# Editing an antibody Fv against a STAS domain-containing protein

The starting design is an antibody Fv set against a mostly helical face of a STAS domain-containing protein from Adhaeribacter.

Target sequence: MEINTYLKQDHYLISISGDIDSDKLIYLNNNLDKCLEVSTPAILIDCNHLTHVCVAGLRSLLRYQKLFQNQNKVIVLFGLQPKLEAVFFETGLDRFISLASSYNQALNLIRRN

Starting design: VH: EVKLLESGPGLVAPSESLSITCTISGFSLEKIDVSWIRQPPGKGLEWLGVIRSKGKTYFNSLFKSRLSITRDNSKSQVFLEMDSLQTDDTAMYYCAKHESRLFIDYWGQGTSVTVSS VL: EIVMTQSPKFMSTSIGDRVNITCKATQNVDFFLTWYQQKPGQSPQALIFLVFLNNTGVPARFTGSGSGTDFTLTINNVKSEDLADYFCLQPSLSSSTFGSGTKLEIK

Co-folded model of the target and the binder:
């Protein structure tokens, strides 16, 4: 699993590649903790190369979504592969975590609302 | 605004059948799953079953032999049928809408059913 | 078959208190647990989804925690409107199970 981050004017962009397995949770959480420290009103997560997320990883994303919401920050995941997108819809995670099909759609979500 | 309204017979004699209609407004029924739940007087909630948007049904194993759930998308209605009622089937009966397969978010007000001779 | 057991069955508390209601599953259910509130004479309303995500309009003084088999609903700073029955639910694609219920009374 590889995480790259990019600070933009109105959002912090995180690109996640590979599998989020249980042994990668500390690495994931350390990067999400940094997102709590940035001053941007939005956090965008690029999921185009994200291939798998274990149950504990899904729970971690939900925990951080709640923490971001408490800071009045918006979190958007974009580019989820079809299998992972289906997991979000089946579990109801999409009710709590905003999904977009692309980076441009994610930008539209954070700028028009 | 999404609304669910249960309509049932109120009183049913022992050994007879129950039929309850759930009418849904404010959302397209063809896109949602609907669960049925009951609550005997002064007791807890019992999940009875679900009908998926595509028509697949699943039932609580304790009631499976007596239950049928059907839907009519053109009328925005879901139907619960239960056979061979006894006095311990006396309860408030609810229909509830799913936002996702696992996420039940809206409940009807319920309809009271009493099983008594 | 999964059985969900709540504790306590009954609780009497005072306004301003902190209340903990527990829900225990006979099998690991990961983080798939929902809490419902049912006020007297009303249908149930969803409080918390997926262990700790508050439903729209639910005050922050309601919080959820736990995973696997042991879950807790915490009500901070209890108010008179919190007089209700509380139920956990293990949602499932084919067979959902409600907990046994907890009645909360306000002194």
């Amino acid at each position: 699993m590889e995480i790259n981050t990019y600070l933009k004017q109105d959002h912090y962009l995180i690109s996640i590649s590979g599998d989020i397995d249980s042994d990668k949770l500390i690495y994931l959480n350390n990067n999400l903790d940094k997102c709590l420290e940035v001053s941007t009103p939005a956090i965008l997560i690029d999921c185009n190369h994200l291939t798998h997320v274990c149950v504990a990883g899904l729970r971690s994303l939900l925990r951080y979504q709640k923490l971001f919401q408490n800071q009045n920050k918006v979190i958007v995941l974009f580019g989820l592969q079809p299998k992972l997108e289906a997991v979000f819809f089946e579990t109801g995670l999409d009710r709590f975590i905003s999904l977009a099909s692309s980076y441009n759609q994610a930008l539209n979500l954070i700028r028009r609302n | 605004e999404v609304k669910l309204l249960e309509s049932g017979p109120g009183l049913v004699a022992p050994s007879e059948s129950l039929s309850i209609t759930c009418t849904i407004s404010g959302f397209s029924l063809e896109k949602i799953d609907v669960s049925w739940i009951r609550q005997p007087p002064g007791k807890g909630l019992e999940w009875l079953g679900v009908i998926r948007s595509k028509g697949k049904t699943y039932f609580n194993s304790l009631f499976k032999s007596r239950l049928s759930i059907t839907r009519d998308n053109s009328k925005s209605q879901v139907f619960l049928e239960m056979d061979s009622l006894q006095t311990d089937d006396t309860a408030m009966y609810y229909c509830a809408k799913h936002e996702s397969r696992l996420f039940i978010d809206y409940w009807g007000q319920g309809t009271s059913v009493t099983v008594s001779s | 078959e999964i059985v969900m057991t709540q504790s306590p069955k009954f609780m009497s508390t005072s306004i301003g208190d902190r209340v903990n209601i527990t829900c225990k599953a006979t099998q690991n259910v990961d983080f798939f647990l929902t809490w419902y509130q049912q006020k007297p004479g009303q249908s149930p309303q969803a409080l918390i989804f997926l262990v700790f995500l508050n439903n729209t309009g639910v005050p922050a003084r309601f919080t959820g925690s736990g995973s696997g088999t042991d879950f807790t609903l915490t009500i901070n700073n209890v108010k008179s409107e919190d007089l209700a029955d509380y139920f956990c639910l293990q949602p499932s694609l084919s067979s959902s199970t409600f907990g046994s219920g907890t009645k909360l009374e306000i002194k």

All structures and binding outcomes here are computed, not measured. Numbering is sequential along each chain, and antibody residues are marked heavy or light.

Light F31, L50, F52 and L53 lie along the target stretch from V55 to K66. Light F49, L50 and L53 join heavy F103 around target F96, while light F32 and heavy L102 meet target T91. Heavy E99 rests against target R95, and heavy R101 forms a salt bridge with target E90.

## Light D30E

Problem: What happens when light D30E lengthens an acidic side chain in CDR-L1?

Solution: The edit is predicted to be harmless, with no clear gain. Glutamate keeps aspartate's charge and its contact with target V55. Heavy E99 loses touch with target R95, and light L50 with target L62, at no evident cost. The starting design stays.

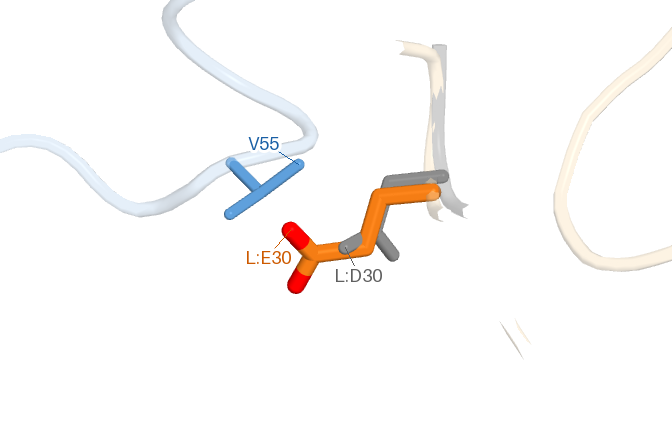
Light D30E beside target V55, with the old side chain gray, the new one orange and the target blue. Each close-up shows one of several predicted models, with close polar atoms joined by dashes; the text counts only contacts that most of the models share.

## Light F32I

Problem: How does light F32I, trading a CDR-L1 ring for a branched side chain, fare?

Solution: It is predicted to diminish binding and is dropped. Phenylalanine lies against target T91, whereas isoleucine cannot be placed reliably. Hydrophobic character alone seems insufficient here.

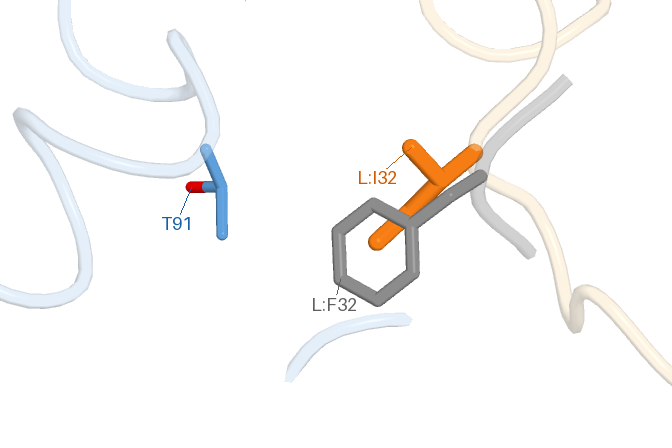
Light F32I beside target T91.

## Heavy E99M

Problem: What follows when heavy E99M removes a negative charge from CDR-H3?

Solution: The mutant is far less likely to bind, by the model, and is set aside. Glutamate touches target R95, while methionine's position is uncertain. Losing a polar partner for that arginine may be the cause.

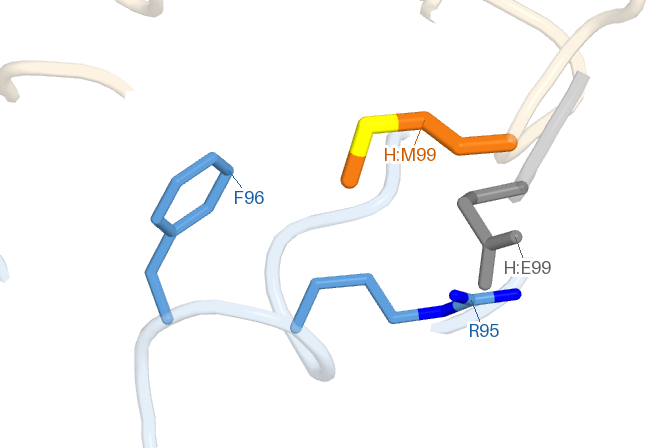
Heavy E99M with target R95 and F96.

## Heavy L102H

Problem: How does CDR-H3 respond to the polar ring of heavy L102H?

Solution: The edit is computed to be strongly unfavorable and is not kept. Leucine sits against target T91, but histidine yields no dependable arrangement. A polar ring may be a poor cover for the threonine's methyl group.

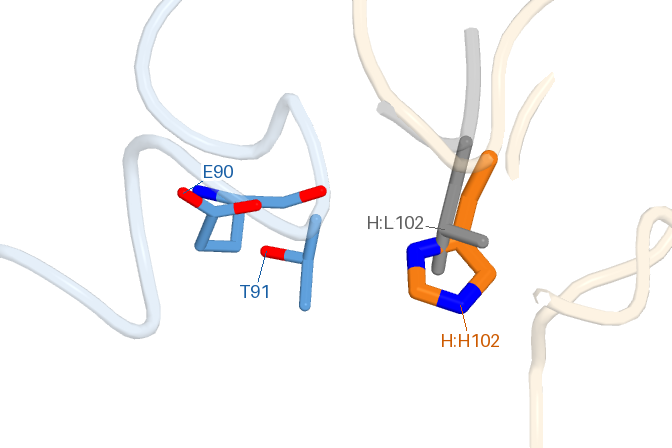
Heavy L102H with target E90 and T91.

## Heavy L102T

Problem: What about a smaller side chain there, with heavy L102T?

Solution: This is predicted to be very harmful, so leucine stays. The model cannot settle threonine's placement. Being shorter and more polar, it may fail to reproduce leucine's fit against target T91.

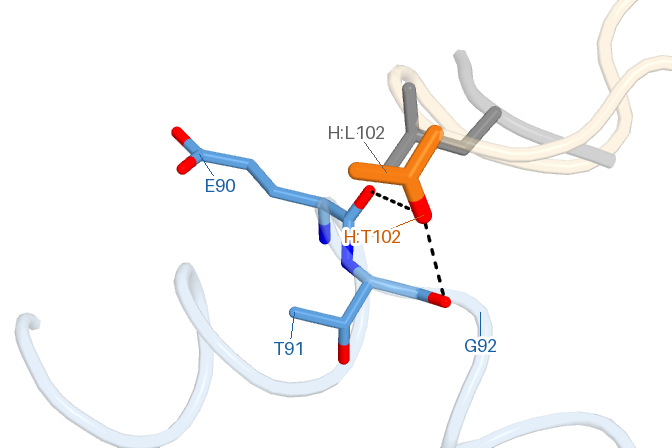
Heavy L102T with target E90, T91 and G92.

## Heavy L102F

Problem: What does a larger hydrophobic residue do in heavy L102F?

Solution: It is predicted to diminish binding sharply and is discarded. Leucine's contact with target T91 gives way to an uncertain structure. With polar, smaller and larger replacements all disfavored, leucine's particular shape probably matters.

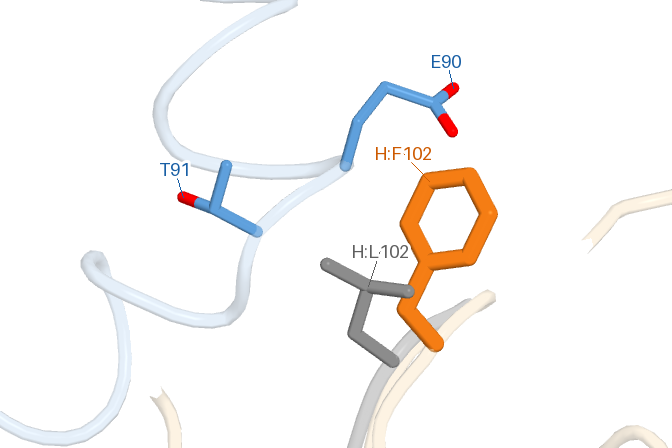
Heavy L102F with target E90 and T91.

## Light F32N

Problem: How does a small amide serve in CDR-L1, as light F32N?

Solution: By the model, this mutant is much less likely to bind, and phenylalanine stays. Asparagine has no reliable placement to compare with the ring on target T91. It gives up both bulk and hydrophobicity, which may explain a larger penalty than isoleucine's.

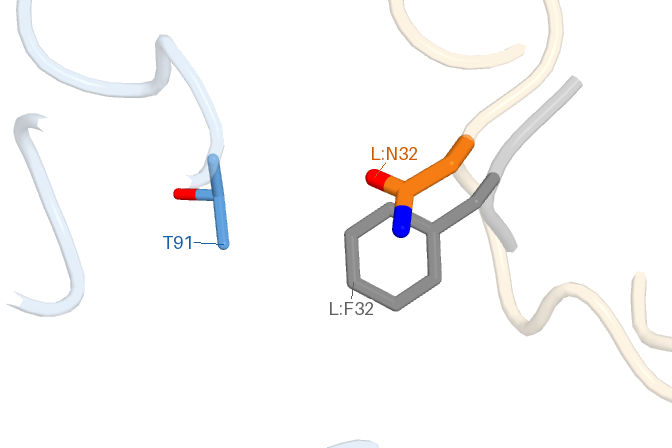
Light F32N beside target T91.

## Heavy F103V

Problem: What comes of shrinking a CDR-H3 hydrophobic residue with heavy F103V?

Solution: The change is computed to be highly unfavorable and is dropped. Phenylalanine meets target F96, pairing two aromatic residues. Valine's position is unresolved, but it is plausibly too short to fill that space.

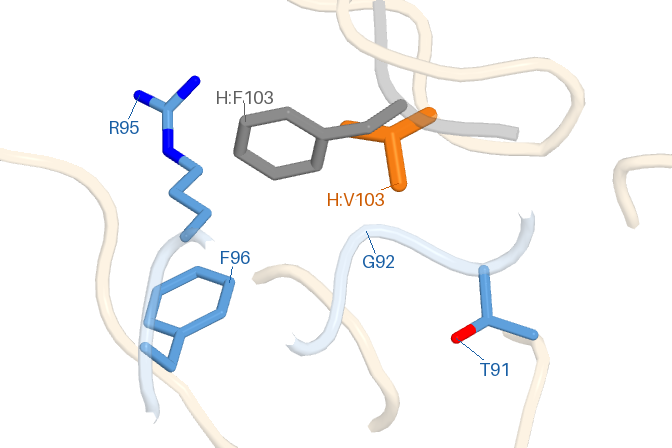
Heavy F103V with target T91, G92, R95 and F96.

## Light L53R

Problem: What happens when light L53R puts a long, positive side chain in CDR-L2?

Solution: It is predicted to boost binding greatly. Leucine touches target K66 and F96. Arginine keeps those contacts, reaches target L62 and hydrogen-bonds to its backbone, and also hydrogen-bonds to target Q65 and Q69. Next door, light F52 gains packing against target K66.

Arginine seems to suit this border between greasy and polar surface: its hydrocarbon stem can stand in for leucine while its tip donates hydrogen bonds. This mutant becomes the best design so far.

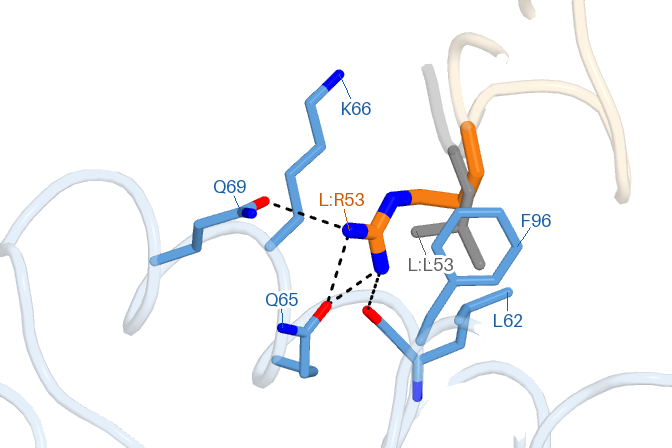
Light L53R with target L62, Q65, K66, Q69 and F96.

## Light R53M

Problem: How does light R53M, long but uncharged, compare with that arginine?

Solution: The swap is computed to be about neutral, and arginine is retained. Methionine still lies against target L62, K66 and F96 but makes none of the hydrogen bonds. Target R95 also switches its salt bridge from heavy E99, its partner in the best design so far, to heavy D105. Since both long side chains reach target L62, that reach may matter more than the hydrogen bonds.

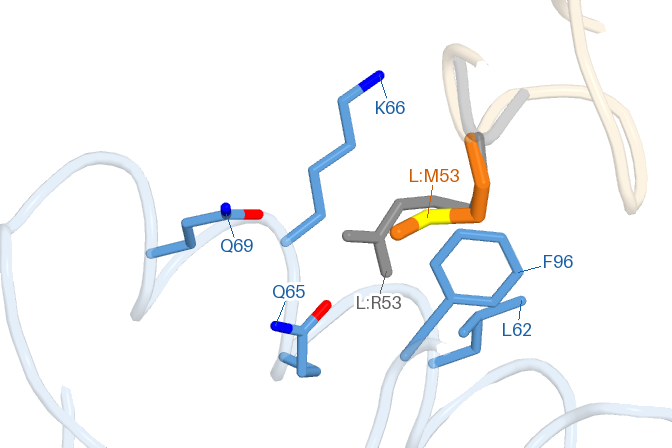
Light R53M with target L62, Q65, K66, Q69 and F96.

## Heavy E99H

Problem: With light L53R in place, what does heavy E99H do in CDR-H3?

Solution: The mutant is about as likely to bind, by the model, and is not adopted. Glutamate's salt bridge to target R95 becomes a simple contact with histidine. Meanwhile heavy F103 picks up target T91 and light F31 picks up target L93, which may offset the loss.

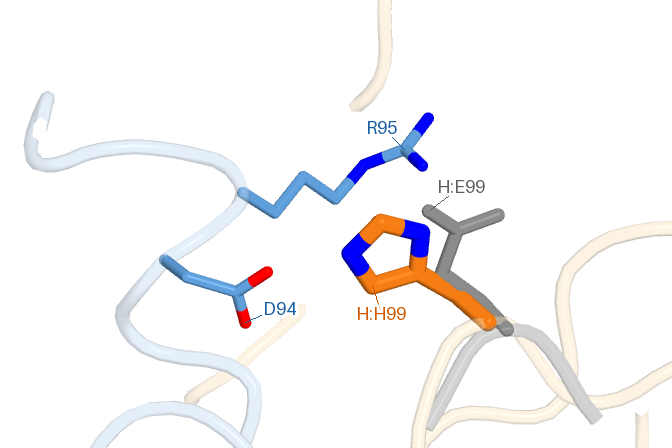
Heavy E99H with target D94 and R95.

## Light F52L

Problem: What is the effect of removing a CDR-L2 ring with light F52L?

Solution: The edit is predicted to be very harmful and is left behind. Phenylalanine spreads across target R59, L62, R63 and K66, while leucine cannot be located with confidence. A broad ring probably covers the stems of those charged residues better.

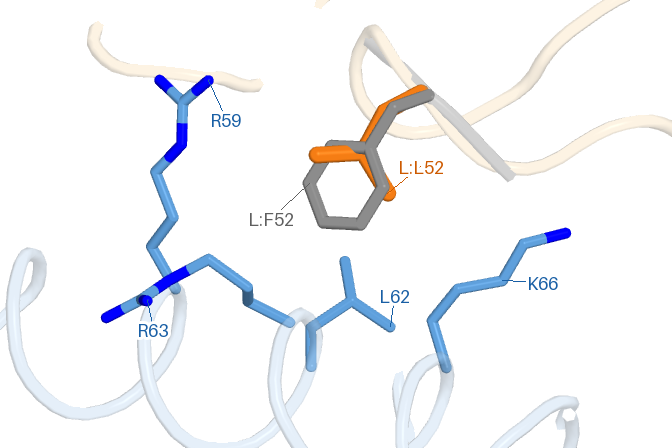
Light F52L with target R59, L62, R63 and K66.

## Light V51I

Problem: What difference does one extra carbon make in CDR-L2, with light V51I?

Solution: It is predicted to diminish binding greatly, so valine stays. Valine only grazes target R59, and the mutant gives no trustworthy structure. The contacts do not explain so large an effect.

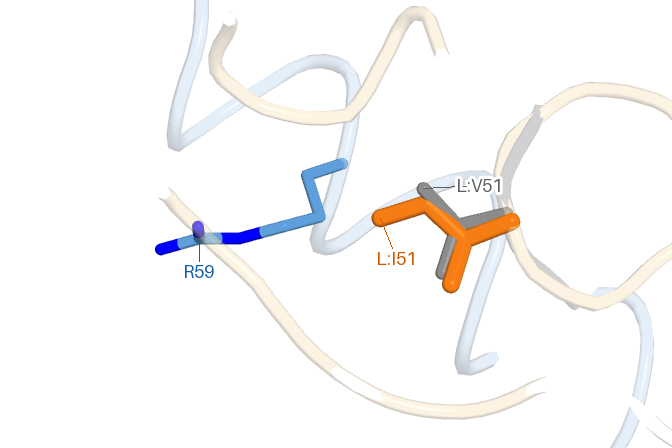
Light V51I beside target R59.

## Light L50I

Problem: How does light L50I, which moves a side-chain branch in CDR-L2, turn out?

Solution: It is computed to be strongly unfavorable and is not kept. In the best design so far, leucine nestles among target L62, L93 and F96. Isoleucine's placement is unclear, but branching nearer the backbone may spoil the fit in this hydrophobic patch.

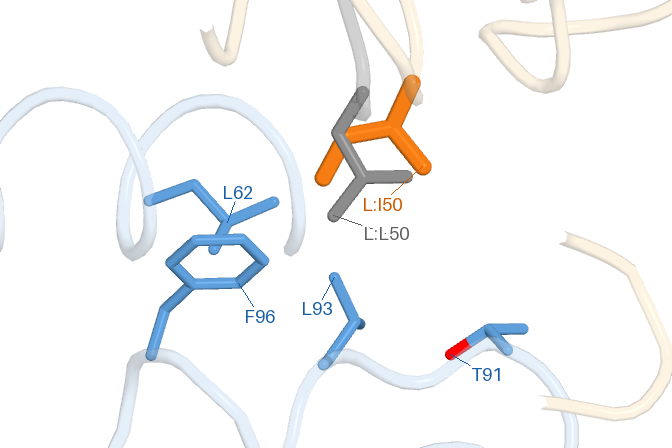
Light L50I with target L62, T91, L93 and F96.

## Heavy S100H

Problem: What follows when heavy S100H enlarges a small polar residue in CDR-H3?

Solution: The edit is predicted to be helpful. Serine only skims target F89, E90, T91 and G92. Histidine settles against target G92, a loop residue, and hydrogen-bonds to target D94. Light F31 also gains contact with target L93.

The salt bridges from heavy E99 to target R95 and from heavy R101 to target E90 disappear, as does a backbone hydrogen bond between heavy L102 and target E90. The gains apparently outweigh these losses, perhaps because glycine leaves room for a ring to lie close. Light L53R + heavy S100H is now the best design so far.

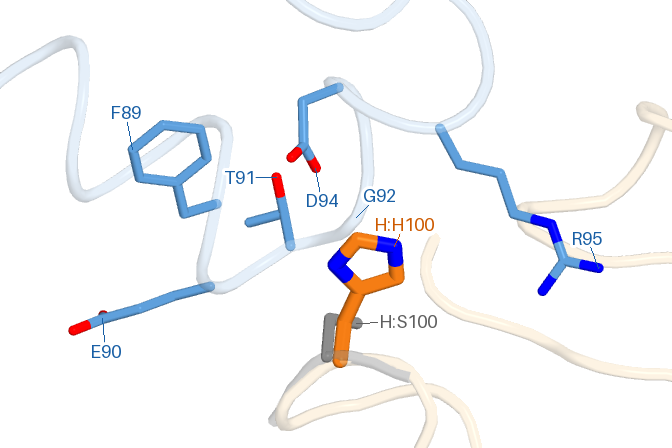
Heavy S100H with target F89, E90, T91, G92, D94 and R95.

## Light F52L, with heavy H100 present

Problem: How does light F52L fare on top of light L53R + heavy S100H?

Solution: The mutant is far less likely to bind, by the model, and is dropped. Leucine keeps the backbone hydrogen bond to target K66 but loses the ring's packing against target R59, L62, R63 and K66. Light R53 also loses its hydrogen bond to the backbone of target L62. This supports the idea that the ring holds CDR-L2 against the helix.

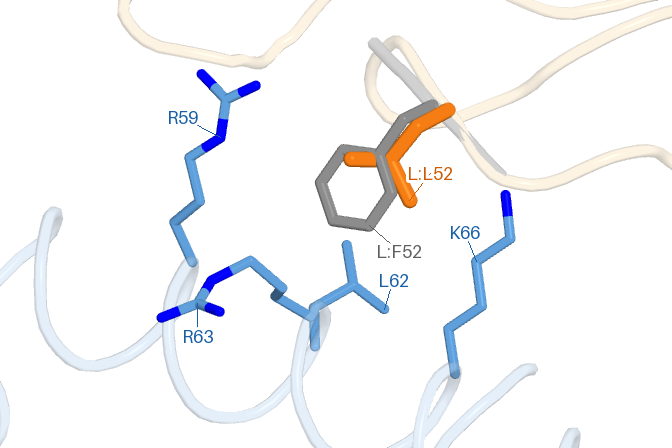
Light F52L with target R59, L62, R63 and K66.

## Heavy E99H, with heavy H100 present

Problem: What does heavy E99H do now that its neighbor is also histidine?

Solution: Here it is predicted to be very harmful, and glutamate stays. Glutamate only brushes target R95 in this design. Histidine hydrogen-bonds to target D94, and heavy L102 gains contact with target E90, so the contacts alone do not explain the loss. The adjacent histidines might compete for target D94. An edit computed to be neutral in one design need not stay so in another.

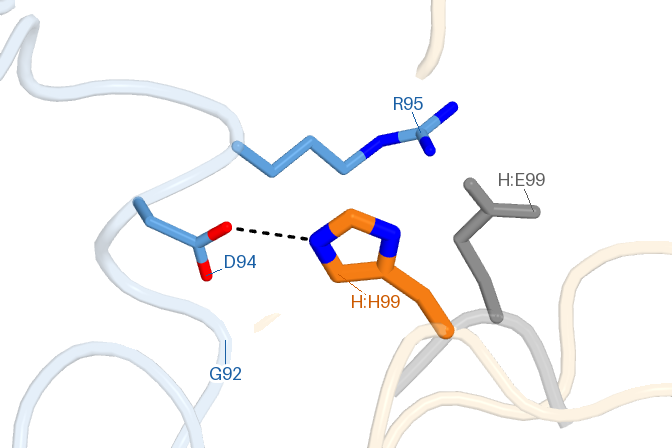
Heavy E99H with target G92, D94 and R95.

## Light L53R + heavy S100H

The best design overall carries light L53R + heavy S100H. By the model it is far more likely to bind than the starting design, and its interface is predicted with confidence.

Final design: VH: EVKLLESGPGLVAPSESLSITCTISGFSLEKIDVSWIRQPPGKGLEWLGVIRSKGKTYFNSLFKSRLSITRDNSKSQVFLEMDSLQTDDTAMYYCAKHEHRLFIDYWGQGTSVTVSS VL: EIVMTQSPKFMSTSIGDRVNITCKATQNVDFFLTWYQQKPGQSPQALIFLVFRNNTGVPARFTGSGSGTDFTLTINNVKSEDLADYFCLQPSLSSSTFGSGTKLEIK

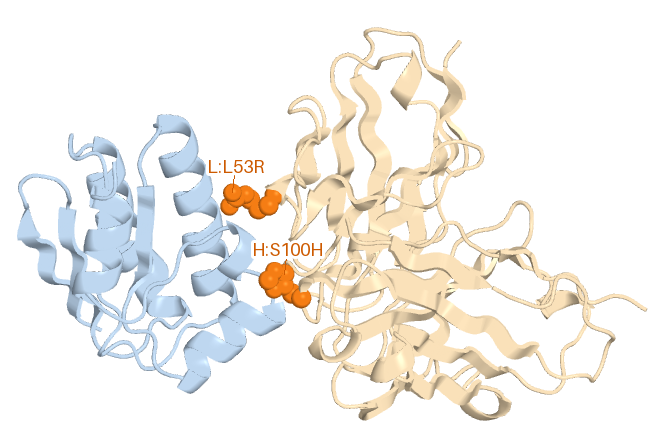
The final complex, with the target pale blue, the binder pale orange and the side chains changed by light L53R + heavy S100H as orange spheres.

## What this target wants from a binder

The predictions favor a closely fitted hydrophobic core: an aromatic ring at light 52 along the target helix from R59 to K66, leucine at light 50 between target L62 and F96, and phenylalanine at heavy 103 against target F96. Light F32 and heavy L102 are preferred over target T91. Light F31 and F49 also pack into the modelled interface, though neither is varied here.

Around that core, they favor a long side chain at light 53, arginine or methionine, that reaches target L62 as well as K66 and F96. They also favor histidine at heavy 100, against target G92 and D94. Light 30 accepts either acidic residue, and individual salt bridges appear negotiable.

The predictions argue against shrinking the rings at light 32, light 52 and heavy 103, replacing the leucines at light 50 and heavy 102, or putting isoleucine at light 51. At heavy 99 they disfavor methionine, and also histidine once heavy H100 is present. On this surface, even a conservative hydrophobic swap can carry a large predicted cost.